# Reading a nanobody interface with a Hyphomicrobiales toxin

The target is a toxin from Hyphomicrobiales, possibly a single domain of it.

Target sequence: MLVNITGDSLSLHGFEWDELKRSVNVQKHGIDFTDAIRVFEDDRAISVRTYSGSDSVRWVTVGLVDGRLVAVIHAQRNDRTRIISARAARNEEHKVYGPP

The site spans strand residues Ile46 to Arg49, Trp59 and His74, a loop from Asp43 to Ala45, and a helical stretch from Lys95 to Tyr97. The binder is a nanobody, with both chains numbered sequentially rather than by an antibody scheme.

Starting binder: QVQLQESGGGLVQPGGSLRLSCAASGSSLSIYNVGWYRQVPGKERELVATILRGGRKLFADSARGRFTISRGNAKNTVYLQMNNLKPEDTAVYYCWSLRSGPNPTETWGQGTQVTVSS

Here is the predicted structure of the unmutated complex.
Amino acid sequence: MLVNITGDSLSLHGFEWDELKRSVNVQKHGIDFTDAIRVFEDDRAISVRTYSGSDSVRWVTVGLVDGRLVAVIHAQRNDRTRIISARAARNEEHKVYGPP
Amino acid sequence: QVQLQESGGGLVQPGGSLRLSCAASGSSLSIYNVGWYRQVPGKERELVATILRGGRKLFADSARGRFTISRGNAKNTVYLQMNNLKPEDTAVYYCWSLRSGPNPTETWGQGTQVTVSS
């Protein structure tokens, strides 16, 4: 089991990700998935469904991590939450989240 | 578990108005994204309007400027006011809610028919 550092009781089985994608995400966006999952500790975090064509449902969860607003793209895989990517929030996502 | 029940659908002439209500029970809507989707037979459900947990409102392009969405604090209810209705607005309208988080949970009402016809 990867990491369940949130103390969050929403999932008993925690999180998963592709390790190559984790490395690429750090290189591209400066955000490690092990830090990104703390977005779910933000009681004000907001999840919205993202367009994926006809494929499986993906979500964007926008919330604060260490005082920065981040957007985490994720999907449910069996009993785990798969982290797909993580990046700084865009202007429209700042508007969705609202003032801190 | 939140449960959702729509009401207020019906037959209306083009250019008319209709107000849909969605009463929630089992949980407070204050911790949910809430809103309305619609579906024409043979097509996928499409977003109409939503109030996000933080209070921000989002509208589909087809609804912008004609529809408003609001939340009644005391009644745990979400409203969709539809003005200047067009035949293209004919659909089953579903109340929808989403609990945000690592495993977001959607809940749907049973739907209410809106028919815009002369």
């Amino acid at each position: 089991m990867l990491v369940n550092i949130t103390g969050d009781s929403l999932s008993l089985h925690g999180f998963e990700w592709d390790e190559l994608k984790r490395s690429v995400n750090v290189q591209k966006h400066g955000i490690d998935f092990t830090d990104a999952i703390r977005v779910f500790e933000d009681d004000r975090a907001i999840s919205v469904r993202t367009y994926s064509g006809s494929d499986s449902v993906r979500w964007v969860t926008v919330g604060l991590v260490d005082g920065r607003l981040v957007a985490v793209i994720h999907a449910q895989r069996n009993d785990r939450t798969r982290i797909i990517s993580a990046r700084a929030a865009r202007n429209e996502e700042h508007k969705v989240y609202g003032p801190p | 578990q939140v449960q959702l029940q729509e009401s207020g659908g019906g037959l209306v002439q083009p250019g008319g108005s209709l107000r849909l209500s969605c009463a929630a029970s089992g949980s407070s809507l204050s911790i949910y994204n809430v809103g309305w989707y619609r579906q024409v037979p043979g097509k996928e459900r499409e977003l109409v309007a939503t109030i996000l947990r933080g209070g921000r409102k989002l509208f589909a392009d087809s609804a912008r400027g004609r529809f408003t969405i609001s939340r009644g604090n005391a009644k745990n209810t979400v409203y969709l006011q539809m003005n200047n209705l067009k035949p293209e607005d004919t659909a089953v309208y579903y109340c929808w809610s989403l609990r945000s988080g690592p495993n977001p949970t959607e809940t749907w009402g049973q739907g209410t028919q809106v028919t815009v016809s002369s």

All structures and effects here are computed, and none has been measured. Each variant mutates the reference, the best binder so far, and is compared with it.

## 1. Leu98Phe

What does Leu98Phe do to predicted affinity? It lowers it. In the reference, this CDR3 leucine rests against the target's Ser47 and Trp59. The variant cannot be placed reliably, but the larger, rigid ring may fit that space poorly.

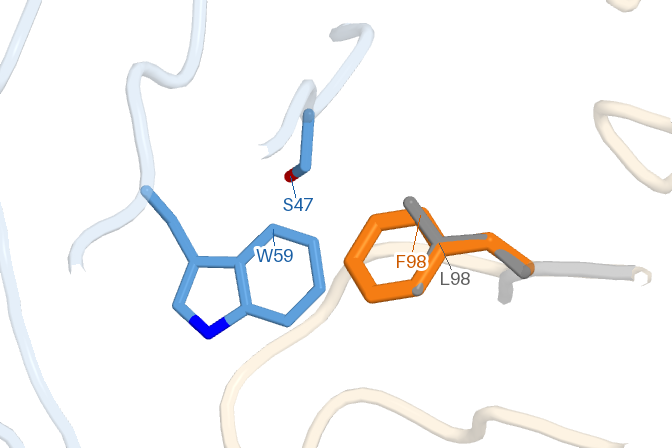
Leu98Phe overlaid on the earlier pose near Ser47 and Trp59, with the old side chain gray, the new one orange and target residues blue. Throughout, dashed lines are the polar contacts of just the one model drawn; the description keeps to bonds found in a majority of the models.

## 2. Gly101Leu

Is the binder predicted to bind better with Gly101Leu? No, worse. This CDR3 glycine hydrogen-bonds through its backbone to the target's Ser47. The variant's pose is uncertain; leucine may crowd the site or restrict a backbone shape that glycine allows.

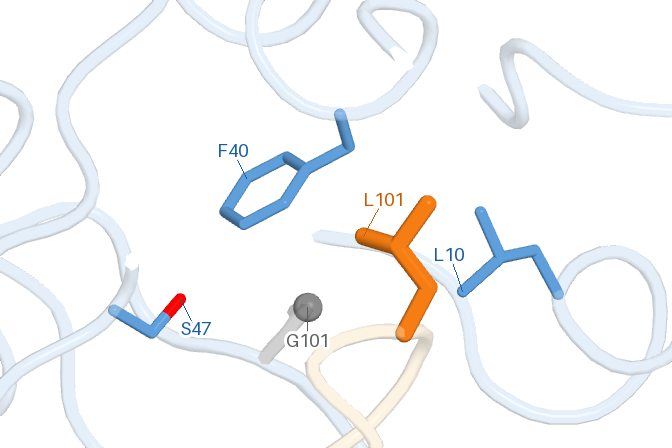
Gly101Leu with the target's Leu10, Phe40 and Ser47.

## 3. Glu106Asp

Before ordering Glu106Asp, should we expect it to hurt binding? Yes, predicted binding suffers. The CDR3 glutamate forms a salt bridge with the target's Arg49 and lies against Trp59. No dependable pose emerges with aspartate, which keeps the charge but may lack the reach.

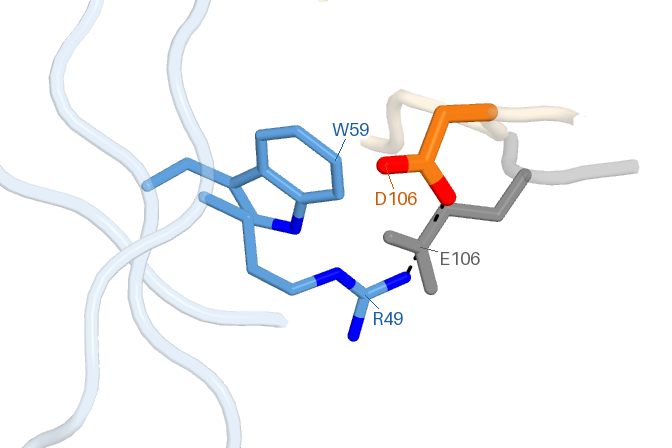
Glu106Asp with the target's Arg49 and Trp59.

## 4. Asn33Gln

Could Asn33Gln cost the binder some grip? Yes, the modelled grip loosens. Asn33, in CDR1, hydrogen-bonds to the backbone of the target's Ser47. The variant's placement is unresolved, though the longer glutamine might hold the same amide at an awkward distance.

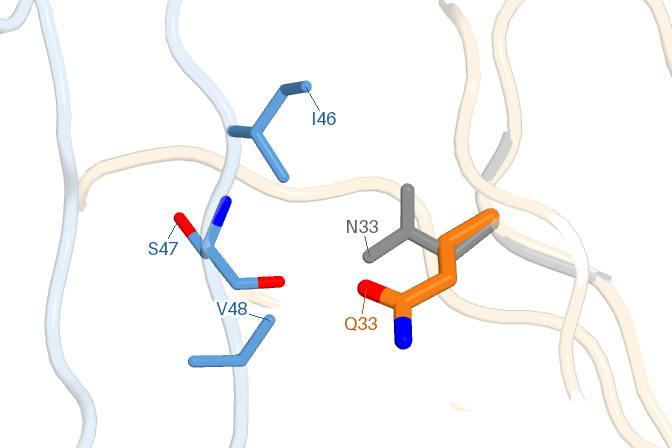
Asn33Gln overlaid on the earlier pose near the target's Ile46, Ser47 and Val48.

## 5. Arg56Trp

How does Arg56Trp change predicted affinity? It lowers it. This CDR2 arginine only grazes the target's Lys95 and Val96, and the variant has no trustworthy pose. Such light contacts do not explain the loss, although the bulky indole may be hard to accommodate.

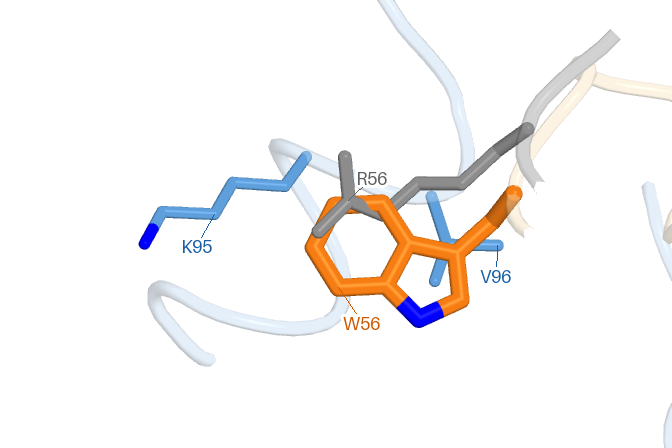
Arg56Trp with the target's Lys95 and Val96.

## 6. Pro104Ser

Does Pro104Ser improve modelled binding? No, it worsens it. The CDR3 proline nestles against the target's Ser47, Trp59 and His74. Serine leaves the pose in doubt, plausibly because it gives up both nonpolar surface and loop rigidity.

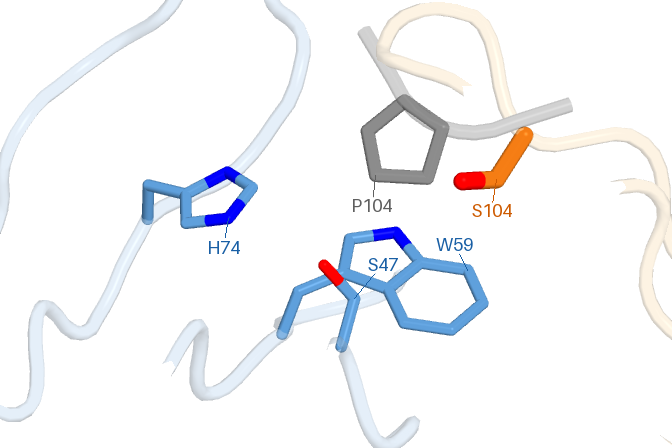
Pro104Ser with the target's Ser47, Trp59 and His74.

## 7. Leu98Val

Should we expect Leu98Val to hurt binding? No, the prediction is essentially neutral. Valine loses leucine's contact with the target's Ser47 but still meets Trp59, suggesting that nonpolar contact with the tryptophan matters more. The starting binder remains the reference.

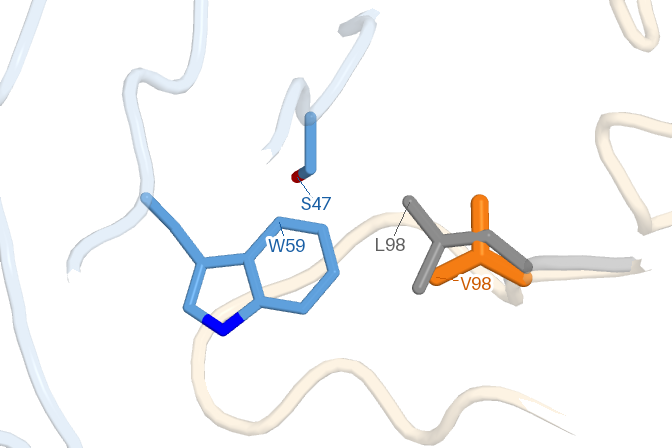
Leu98Val with the target's Ser47 and Trp59.

## 8. Gly54Ser

Could Gly54Ser weaken the binder's hold? No, the predicted hold tightens greatly. In CDR2, glycine only brushes the target's Ile46, whereas serine hydrogen-bonds to the backbone of Val96. The binder's neighboring Arg53 also gains contacts with Arg44 and Ile46 and a hydrogen bond to the Ala45 backbone. The small polar side chain seems to anchor the loop, and this variant becomes the reference.

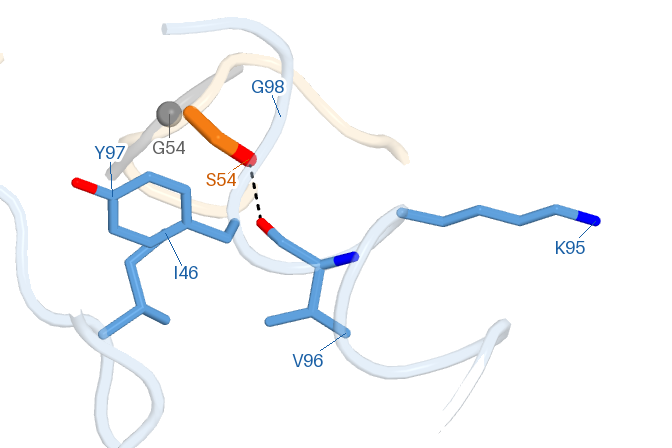
Gly54Ser with the target's Ile46 and Lys95 to Gly98.

## 9. Leu98His

What does Leu98His do to computed affinity? It lowers it sharply. In the current reference, Leu98 leans on the target's Trp59. Histidine yields no reliable pose, and its polar ring probably suits this spot less well than an aliphatic side chain.

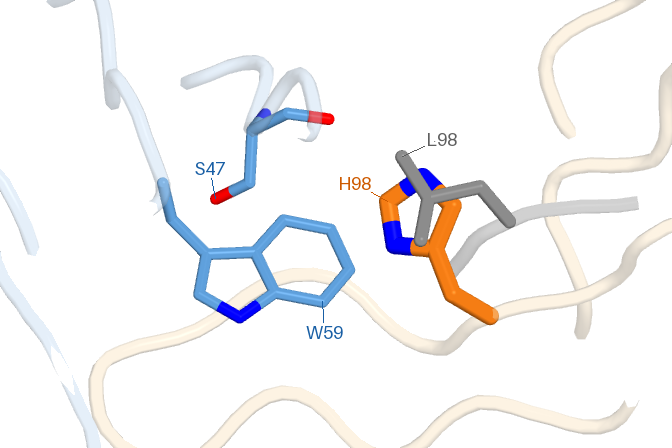
Leu98His with the target's Ser47 and Trp59.

## 10. Arg53Glu

Is binding predicted to be better with Arg53Glu? No, worse. This CDR2 arginine hydrogen-bonds to the backbone of the target's Asp43 and Ala45 and lies along Arg44 and Ile46. Glutamate, unable to donate those bonds, only skims Asp43.

The binder's Asn33 and Ser54 also lose their hydrogen bonds, and Leu52 loses contact with the target's Val96. New bonds from the binder's Arg56 to the Lys95 and Val96 backbone evidently do not compensate.

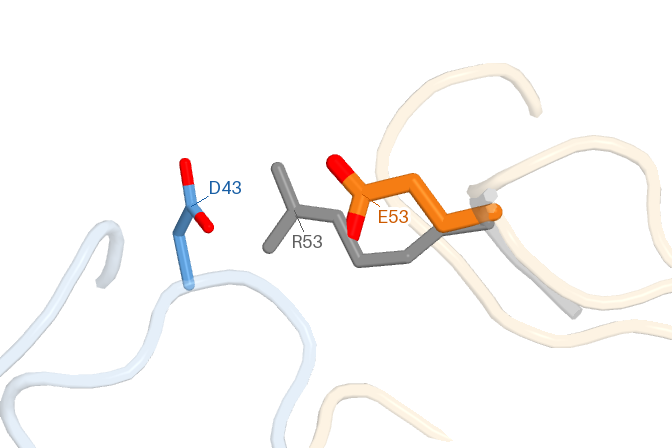
Arg53Glu near the target's Asp43, with the old binder overlaid on the new pose.

## 11. Arg53Gln

Would ordering Arg53Gln mean expecting weaker binding? Yes, modelled binding suffers. Glutamine also trades arginine's contacts for a faint touch on the target's Asp43. The binder's Asn33 and Ser54 again lose their hydrogen bonds, while Arg56 gains one to the target's Lys95 backbone. Since glutamine is neutral, charge repulsion cannot explain both losses; arginine's reach and donor groups probably matter.

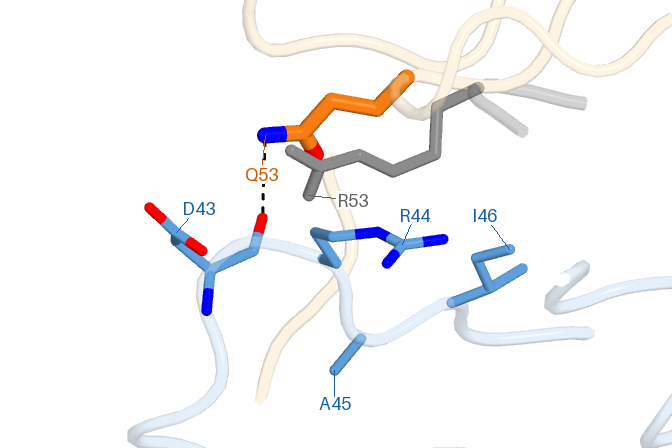
Arg53Gln with the target's Asp43 to Ile46.

## 12. Glu106Tyr

Could Glu106Tyr loosen the grip? Yes, the predicted grip is far looser. Tyrosine lacks the charge that pairs glutamate with the target's Arg49 beside Trp59, and the pose becomes uncertain. Together with the aspartate result, this suggests that both charge and length count.

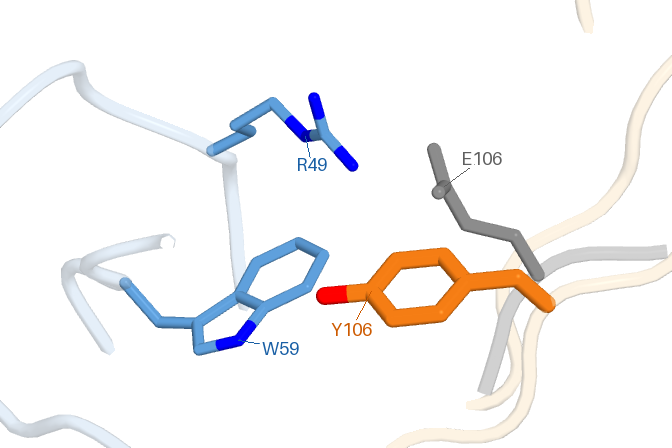
Glu106Tyr overlaid on the earlier pose near the target's Arg49 and Trp59.

## 13. Ser100Ile

How does Ser100Ile affect predicted affinity? It lowers it greatly. This CDR3 serine sits against the target's Ile46 and Ser47 and hydrogen-bonds to the Ser47 backbone. The variant cannot be positioned with confidence; isoleucine removes the hydroxyl and likely adds too much bulk.

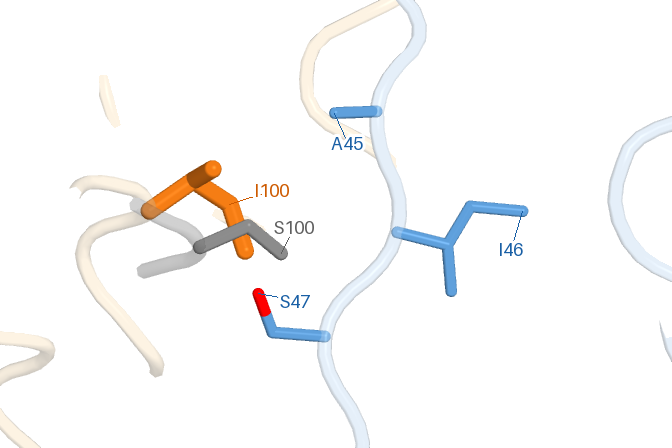
Ser100Ile with the target's Ala45, Ile46 and Ser47.

## 14. Leu98Thr

Is the binder expected to bind better with Leu98Thr? No, much worse. Leucine's contact with the target's Trp59 gives way to an unresolved pose. Threonine is shaped like valine, which was tolerated in the starting binder, so its polar hydroxyl is the likely problem.

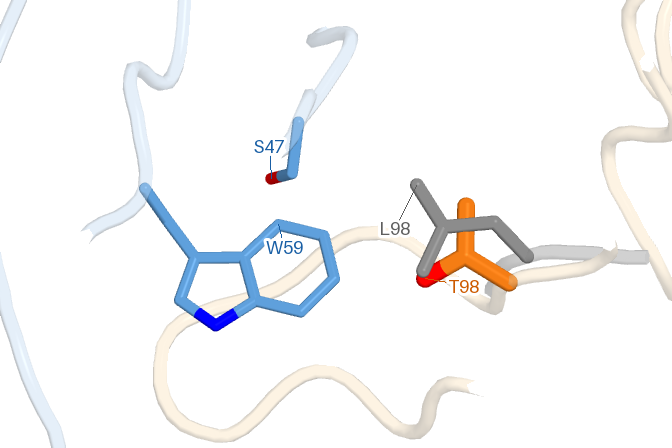
Leu98Thr with the target's Ser47 and Trp59.

## 15. Arg56Tyr

Before ordering Arg56Tyr, should we expect it to harm binding? No, it is predicted to help greatly. Arginine contacts the target's Lys95, while tyrosine covers both Lys95 and Val96 and hydrogen-bonds to Glu92. The binder's Arg53 loses its bond to the Ala45 backbone, but the variant still becomes the reference.

A single ring with a hydroxyl may fit this helix better than tryptophan, although tryptophan was tried without Ser54.

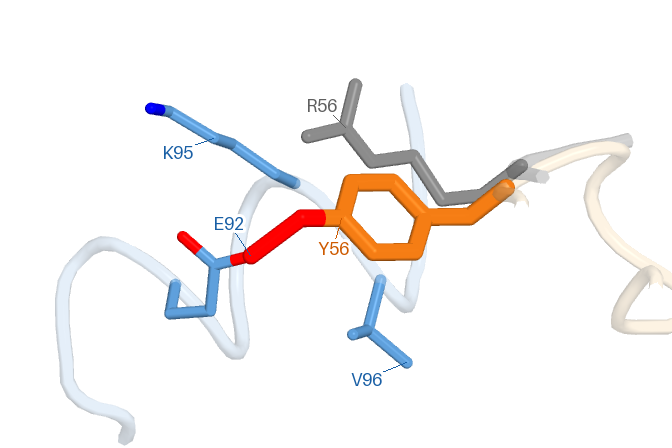
Arg56Tyr with the target's Glu92, Lys95 and Val96.

## 16. Leu52Phe

Could Leu52Phe cost the binder some of its hold? No, the computed hold tightens. This CDR2 leucine touches the target's Val48 and Val96. Phenylalanine keeps those contacts and reaches Ile46, apparently filling more of the nonpolar patch between strand and helix. This variant becomes the reference.

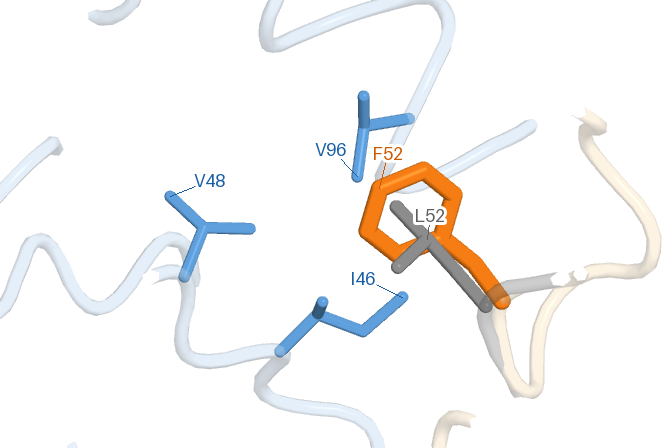
Leu52Phe with the target's Ile46, Val48 and Val96.

## The resulting binder

The best design overall carries Leu52Phe/Gly54Ser/Arg56Tyr, all in CDR2. It is predicted to bind far better than the starting binder, with a confidently modelled interface.

Final binder: QVQLQESGGGLVQPGGSLRLSCAASGSSLSIYNVGWYRQVPGKERELVATIFRSGYKLFADSARGRFTISRGNAKNTVYLQMNNLKPEDTAVYYCWSLRSGPNPTETWGQGTQVTVSS

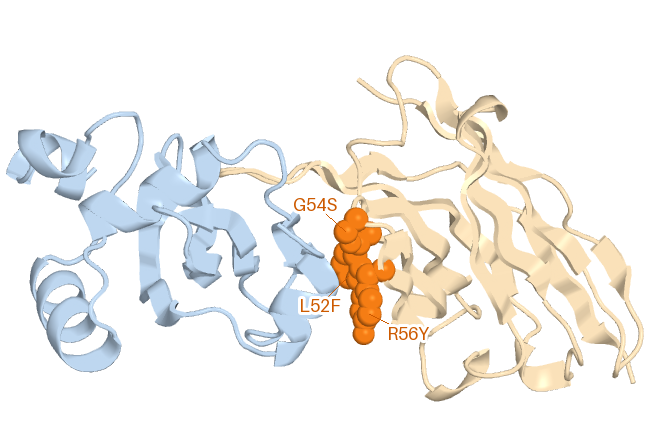
The final complex, with the target pale blue, the binder pale orange and the side chains that differ from the start as orange spheres.

## What this target wants from a binder

Along the target's strand around Ser47, the predictions favor keeping the binder's Asn33, Ser100 and Gly101, which all hydrogen-bond to that residue. Larger replacements fare worse at each position.

Around the target's Trp59, they favor leucine or valine at binder position 98, proline at 104, and glutamate at 106 to reach Arg49. Rings or polar groups at 98, serine at 104, and a shorter or uncharged side chain at 106 are disfavored. The binder's Pro102 contacts Phe15, Phe40, His74 and Thr81, and Asn103 meets Gln76, but neither binder position was varied.

In CDR2, the predictions favor phenylalanine at 52 against the target's Ile46, Val48 and Val96, and arginine at 53, rather than glutamate or glutamine, to reach the Asp43 backbone. Serine at 54 supplies a hydrogen bond to the Val96 backbone. Position 56 favors tyrosine over arginine, with tryptophan disfavored in the starting binder. The tyrosine's bond to Glu92 is not seen in the final model, so its contact with Lys95 and Val96 appears the more dependable feature.